# Swapping side chains on a minibinder for a thioredoxin domain protein

The target is a thioredoxin domain-containing protein from Oscillatoriaceae: MQVVKISLPTAIFASLALISSCSSTNNSQKVEAQTAPTIKPAVSAVNKTNPPKKPAISPNNNVTPEVALANHLKQKGAKMYATFWCTVCNWQEQQFGTQGKQIIKANIRIECDPRGKNPQTALCNQMNIRALPTWQINGQLYEGGIPLKELADISGYSGPRNFKTSGN

The starting design was a 69-residue minibinder with two helices: NGHEPLSPEERREMLRAFRIKFRQLRRLRRRLRRNADDMDDDELRELMRQLREMYREFWREYREFLRMN

Predicted complex (target, then binder):
């Protein structure tokens, strides 16, 4: 008997929410499966290459490299499209450490599932997000979780790179 | 133990979500392998350990879904 009991597995949704948001239950899955097939350099600004004319600002005293990178990504207007149930999205945030994670959550992470907190599902649809997480940096989309050293390269980060969340 | 049944559509949504999660894990694995030369051994070992934990959790969740559905 191959009975498939179709109740939602505790593992995917129950571990995340005490709230089964039983209100608007539409297109919650629509975003998870959308991958932008086009790597769109959005509006091609004049700058094509050459990020480092001037050092950006403000190396803060006593910030970790993870926090410095998170602040750099915030200043670059980077976004990370995610969902609350996405394990790799949560892993990505944890790479920034406790304080860096708060910067990511407050300034960079975009919730794509309508059942999540403060969702921006319409934006995720407009961007044709098809993989989670998806980073948007300098007008380009990058699919999947990305180690901090690679995020630093992509974003033109010039600060310290001895990231501790990836092992010393 | 039985549960309230998912509709066929809800079940397909859950299976799609599992496929997406698995693809996310495979994509991360490939990216870490491609970055291996730019990482020291301790860094790569720790990231691969974290990835293995995520795989283990994924399979645990998927088996539980199959058992209940």
């Amino acid at each position: 008997m191959q009975v498939v009991k179709i109740s939602l597995p505790t593992a995917i949704f129950a571990s995340l929410a005490l709230i089964s948001s039983c209100s608007s239950t539409n297109n919650s899955q629509k975003v998870e499966a959308q991958t932008a097939p086009t790597i769109k350099p959005a509006v091609s600004a004049v700058n094509k290459t050459n990020p480092p004319k001037k050092p950006a600002i403000s190396p803060n005293n006593n910030v970790t490299p993870e926090v410095a990178l998170a602040n750099h990504l915030k200043q670059k207007g980077a976004k990370m499209y995610a969902t609350f149930w996405c394990t790799v999205c949560n892993w990505q945030e944890q790479q920034f450490g406790t304080q860096g994670k708060q910067i990511i959550k407050a300034n960079i992470r975009i919730e794509c599932d309508p059942r999540g907190k403060n969702p921006q599902t319409a934006l995720c649809n407009q961007m044709n997000i098809r993989a989670l997480p998806t980073w948007q940096i300098n007008g380009q989309l990058y699919e999947g979780g990305i180690p901090l050293k690679e995020l630093a390269d992509i974003s033109g980060y010039s600060g310290p790179r001895n990231f501790k969340t990836s092992g010393n | 133990n039985g549960h309230e049944p998912l509709s066929p559509e809800e079940r397909r949504e859950m299976l799609r979500a599992f496929r997406i999660k698995f693809r996310q894990l495979r994509r991360l694995r490939r990216r870490l392998r491609r970055n291996a030369d730019d990482m020291d051994d301790d860094e790569l070992r720790e990231l691969m350990r974290q990835l293995r934990e995520m795989y283990r959790e994924f399979w645990r969740e998927y088996r539980e879904f199959l058992r209940m559905n």

The site included the target's helical residues Thr87, Trp91, Gln95 and Glu150, strand residue Glu143, and the loop from Gly144 to Pro147. The binder's first helix lay along the Glu143–Glu150 stretch, while its second met Thr87, Trp91 and Gln95.

All structures and binding outcomes here were computed, and none was measured. Each mutant was compared with its parent, the best design up to that point.

## 1. Glu43→Ala

Glu43→Ala underperformed the starting design by a wide margin in silico. Glu43, on the binder's second helix, had only grazed the target's Lys149, and the mutant had no reliable pose. Alanine may have removed a useful charge attraction, though such light contact hardly explains so large a drop.

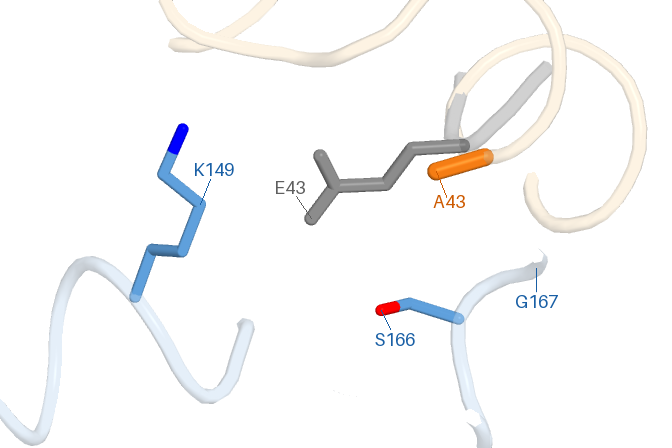
Glu43→Ala on the parent's pose near Lys149, Ser166 and Gly167, with the old side chain gray, the new one orange and target residues blue. The close-ups each come from a single predicted structure, whose polar contacts are dashed; the text counts only contacts that most of the models share.

## 2. Glu4→Asp + Leu28→Met

Glu4→Asp + Leu28→Met was predicted to weaken binding sharply. The binder's loop residue Glu4 had no stable contact, whereas Leu28, on the first helix, rested against the target's Trp91 and Gly145. The mutant's placement was uncertain. Flexible methionine might fill that spot less snugly than branched leucine, but neither swap was tested alone.

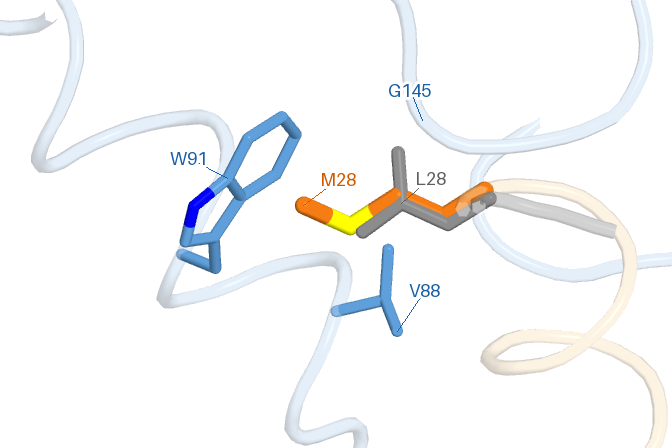
Leu28→Met on the parent's pose, beside the target's Val88, Trp91 and Gly145.

## 3. Arg11→Asn + Gln24→Lys

In silico, Arg11→Asn + Gln24→Lys underperformed the parent. Both sat on the first helix, where Arg11 made no lasting target contact. Gln24 lay against the target's Leu132 and hydrogen-bonded to its backbone. No dependable pose emerged, perhaps because charged lysine substitutes poorly for a neutral amide in greasy surroundings.

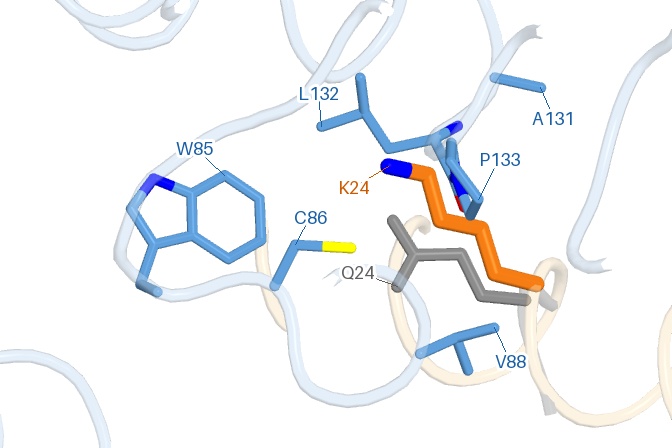
Gln24→Lys on the parent's pose, near the target's Trp85, Val88 and Leu132.

## 4. Arg27→Gln + Gln50→Phe

Weaker binding was predicted for Arg27→Gln + Gln50→Phe. The binder's Arg27 had formed a salt bridge with the target's Glu143, while Gln50 hydrogen-bonded to Trp91, Gln95 and the Thr165 backbone. Glutamine lacks arginine's charge, and phenylalanine's ring cannot replace those hydrogen bonds. Either change could explain why the mutant found no convincing pose.

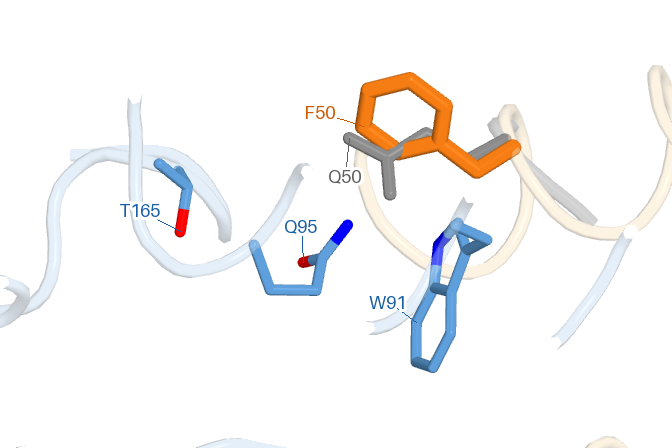
Gln50→Phe on the parent's pose, with the target's Trp91, Gln95 and Thr165.

## 5. Phe18→Trp + Glu61→Arg

Phe18→Trp + Glu61→Arg fell far short of the parent in silico. From opposite helices, Phe18 had pressed against the target's Ile12 and Glu61 had brushed it. The mutant could not be placed reliably. A larger ring or a reversed charge may have disturbed the binder's own packing.

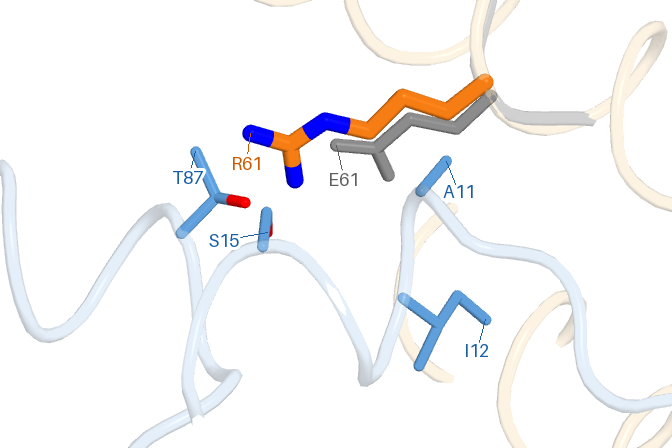
Glu61→Arg on the parent's pose, near the target's Ile12, Ser15 and Thr87.

## 6. Ser7→Asp + Glu61→Leu

Ser7→Asp + Glu61→Leu was predicted to weaken binding. Ser7, in a binder loop, had no regular target partner. Leucine might seem a natural neighbor for the target's Ile12, yet the pose was unresolved. Both Glu61 replacements removed a negative charge, a possible common cause, although each came with another swap.

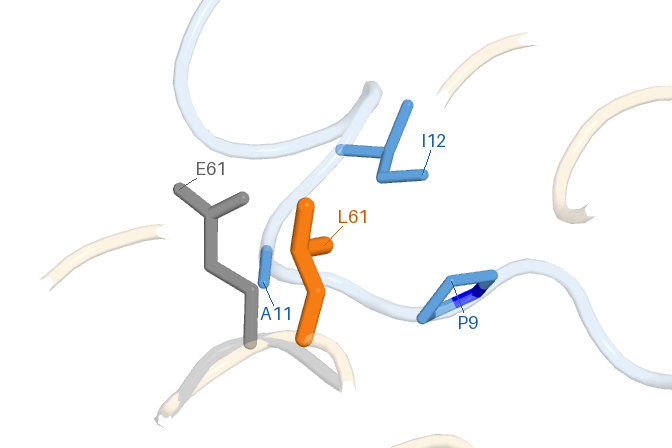
Glu61→Leu on the parent's pose, beside the target's Pro9, Ala11 and Ile12.

## 7. Gly2→Tyr + His3→Tyr

Gly2→Tyr + His3→Tyr outperformed the starting design in silico and became the parent. Neither original residue, in the binder's N-terminal loop, had engaged the target consistently. Tyr2 still did not, but Tyr3 settled against the target's Val4, a plausible hydrophobic gain. The pose also shifted and the binder's Gln24 lost its packing against Leu132, so Tyr3 cannot take sole credit.

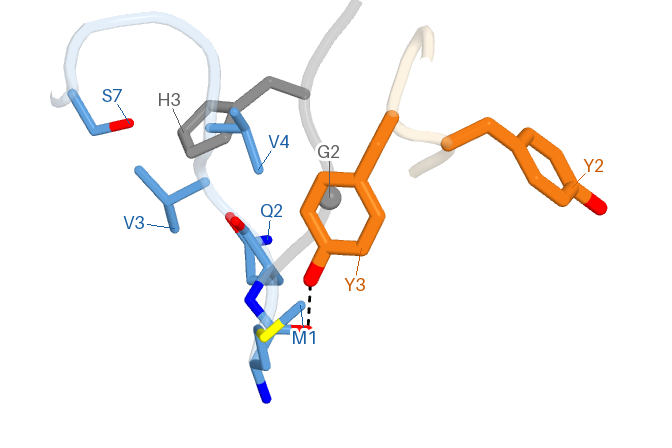
Gly2→Tyr + His3→Tyr near the target's Met1, Gln2, Val3 and Val4.

## 8. Phe65→Arg

Predicted binding weakened greatly with Phe65→Arg. This second-helix residue had touched the target's Pro9 in the starting design but had no persistent contact in the new parent. Target contacts therefore do not explain the mutant's uncertain pose. The aromatic ring may help hold the binder's helices together.

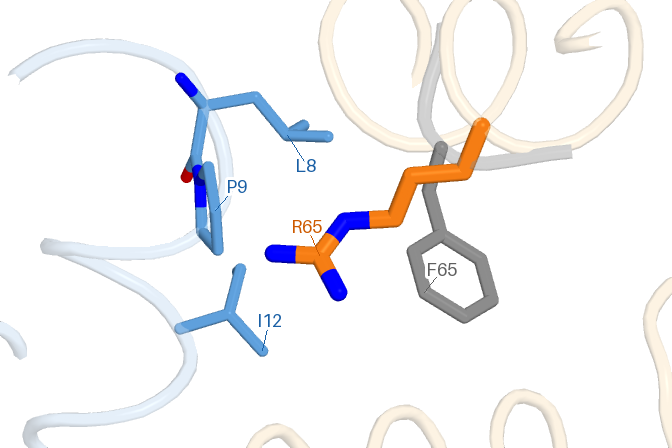
Phe65→Arg on the parent's pose, near the target's Leu8, Pro9 and Ile12.

## 9. Leu25→Glu

Leu25→Glu underperformed heavily in silico. Leu25, on the first helix, had just skimmed the target's Val88, and the mutant gave no trustworthy pose. A carboxylate is costly to shield from water, which could matter beside valine or between the binder's helices.

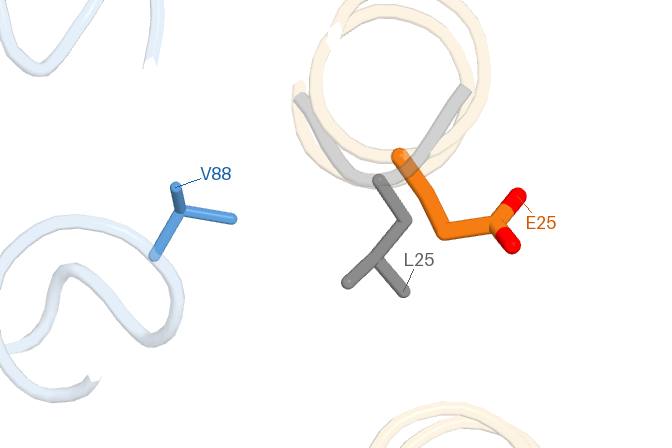
Leu25→Glu on the parent's pose, next to the target's Val88.

## 10. Arg31→Ile

Arg31→Ile was predicted to weaken binding substantially. From the first helix, Arg31 had lain against the target's Ile146 and formed a salt bridge with Glu150. Isoleucine offers a greasy surface but neither the reach nor the charge, which probably explains the lack of a well-defined pose.

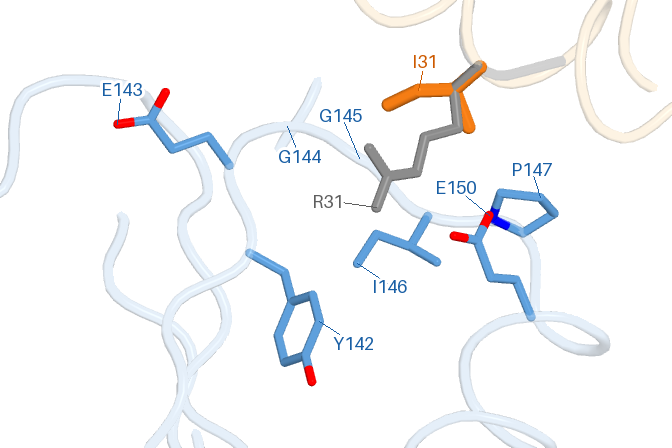
Arg31→Ile on the parent's pose, among the target's Glu143, Ile146, Pro147 and Glu150.

## 11. Phe18→Arg

The parent far outperformed Phe18→Arg in silico. By now the binder's Phe18 had no sustained target contact, yet replacing it left the pose in doubt. Together with the earlier tryptophan mutant, this suggests that phenylalanine's size and shape may matter within the binder itself.

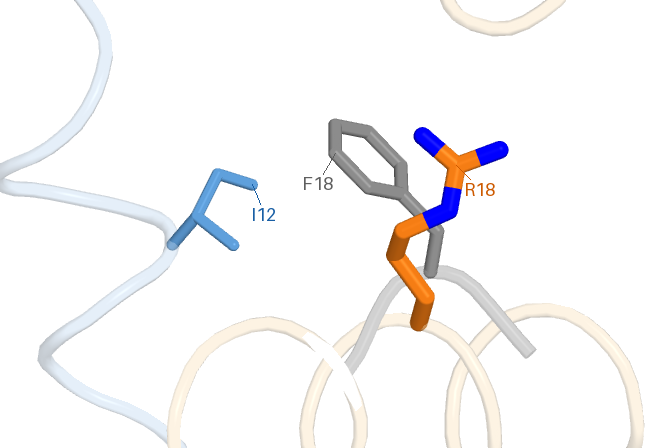
Phe18→Arg on the parent's pose, near the target's Ile12.

## 12. Glu10→Tyr + Leu47→Asn

Glu10→Tyr + Leu47→Asn left predicted binding essentially unchanged, and the parent was kept. Binder position 10 had no steady partner before or after. On the second helix, Asn47 grazed the target's Trp91 and Gln95 just as leucine had, despite a shifted pose. These peripheral positions may be tolerant, or the swaps may have offset each other.

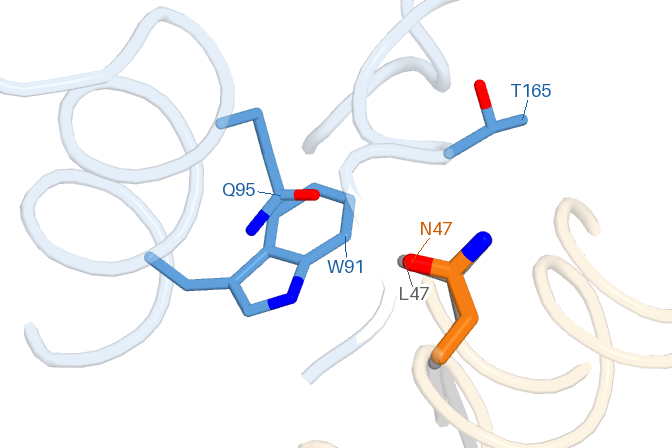
Leu47→Asn beside the target's Trp91, Gln95 and Thr165.

## 13. Arg26→Glu

Arg26→Glu was predicted to strengthen binding greatly, and the mutant became the parent. Neither side chain at this first-helix position held a target contact. The pose moved and the binder's Asn35 stopped packing against Glu150, which does not explain the gain. In such an arginine-rich helix, glutamate may ease repulsion and steady the fold.

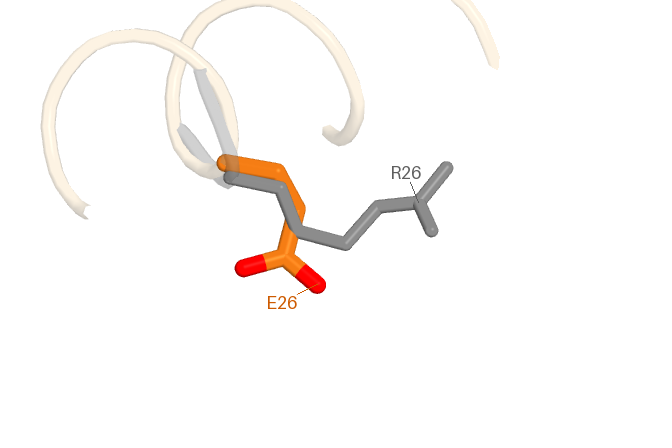
Arg26→Glu with the parent overlaid on the mutant's pose and no target residue near enough to draw.

## 14. Lys21→Tyr + Gln50→Asn

Lys21→Tyr + Gln50→Asn badly underperformed the new parent in silico. The binder's Lys21 had lightly touched the target's Trp85 and Thr87, and Gln50 still bonded to Trp91, Gln95 and Thr165. No reliable pose was found. Asparagine keeps the amide but may be too short to reach those partners, and the bulky tyrosine could also have contributed.

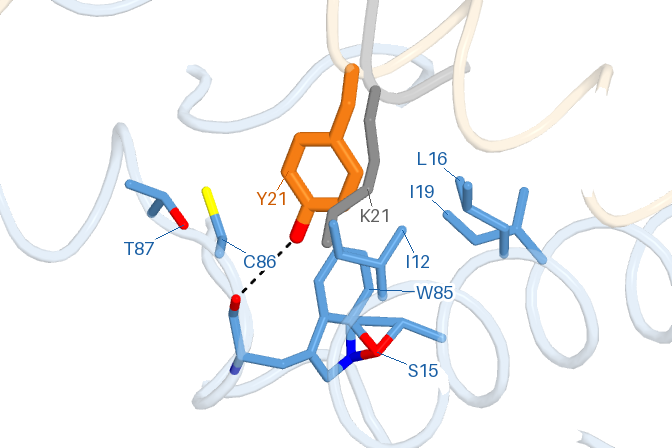
Lys21→Tyr near the target's Ile12, Leu16, Trp85 and Thr87.

## 15. Glu10→Met

Glu10→Met underperformed in silico. On the first helix, a faint contact with the target's Lys5 gave way to an equally faint one with Leu16, while the pose shifted and the binder's Phe18 regained packing against Ile12. Lost charge attraction is a tentative explanation, since tyrosine here, paired with Asn47, had made little difference in an earlier parent.

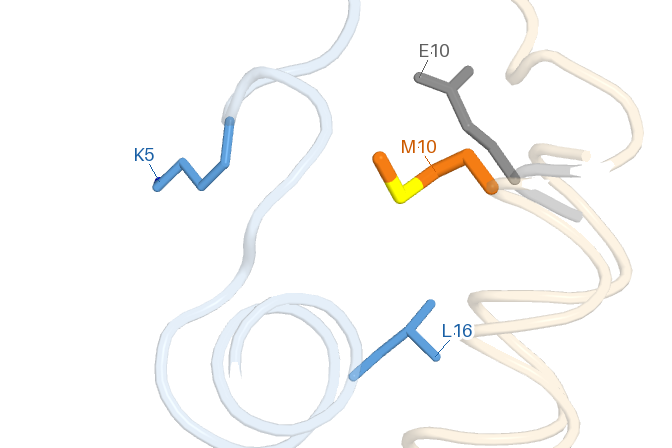
Glu10→Met with the target's Lys5 and Leu16.

## 16. Gln24→Arg + Asn69→Trp

A large loss of binding strength was predicted for Gln24→Arg + Asn69→Trp. The binder's Gln24 now rested against the target's Val88, while its terminal Asn69 had no fixed partner. The mutant's pose was unclear. As with lysine earlier, a long, positive side chain may suit position 24 poorly, though neither was tested alone.

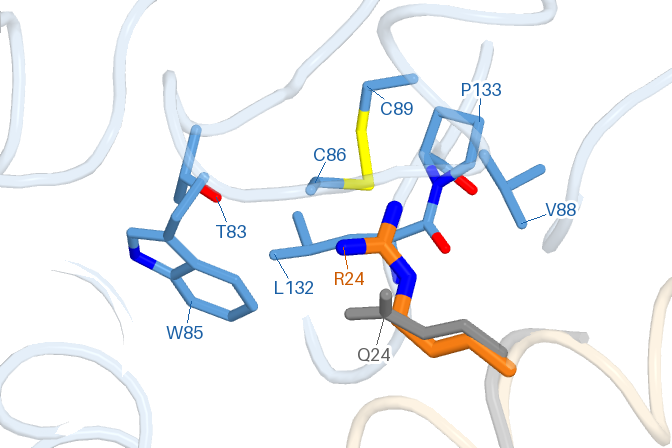
Gln24→Arg on the parent's pose, near the target's Trp85, Val88 and Leu132.

## What this target wants from a binder

The best design carried Gly2→Tyr + His3→Tyr + Arg26→Glu, far outperformed the start in silico, and had a confidently predicted interface.

Its sequence was: NYYEPLSPEERREMLRAFRIKFRQLERLRRRLRRNADDMDDDELRELMRQLREMYREFWREYREFLRMN

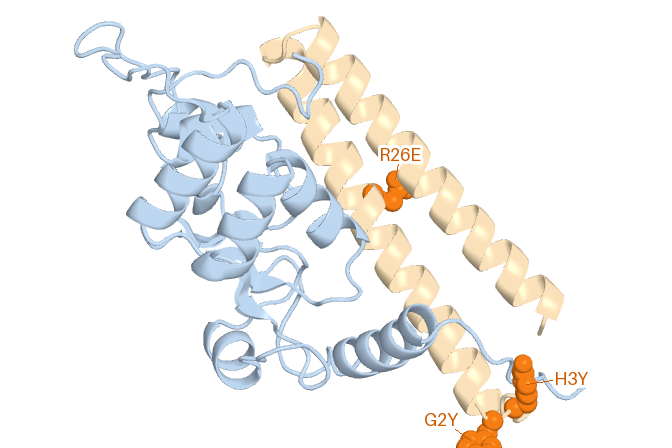
The final complex, with the target pale blue, the binder pale orange and side chains that differ from the start as orange spheres.

The predictions favor a hydrophobic center. In the final model, the binder's Leu28 lay against the target's Val88, Trp91 and Gly145, Leu32 and Met39 covered Pro147, and Met54 met Thr87 and Trp91.

Around that center, they favor long, complementary charges: the binder's Arg27 and Arg31 paired with the target's Glu143 and Glu150, and its Glu43 and Glu4 with Lys149 and Lys5. Neutral amides completed the interface, with the binder's Gln24 against Val88, Asn35 hydrogen-bonded to Glu150, and Gln50 to Trp91, Gln95 and the Thr165 backbone.

The clearest changes to avoid, each tested alone, are removing the charge from the binder's Arg31 or Glu43 and putting one at Phe18, Leu25 or Phe65. Paired swaps also argue, less firmly, against a positive residue at 24 or replacing Leu28 or Gln50. Finally, the predictions favor the N-terminal tyrosine pair and especially glutamate at 26, which gave the largest computed gain without a steady target contact of its own.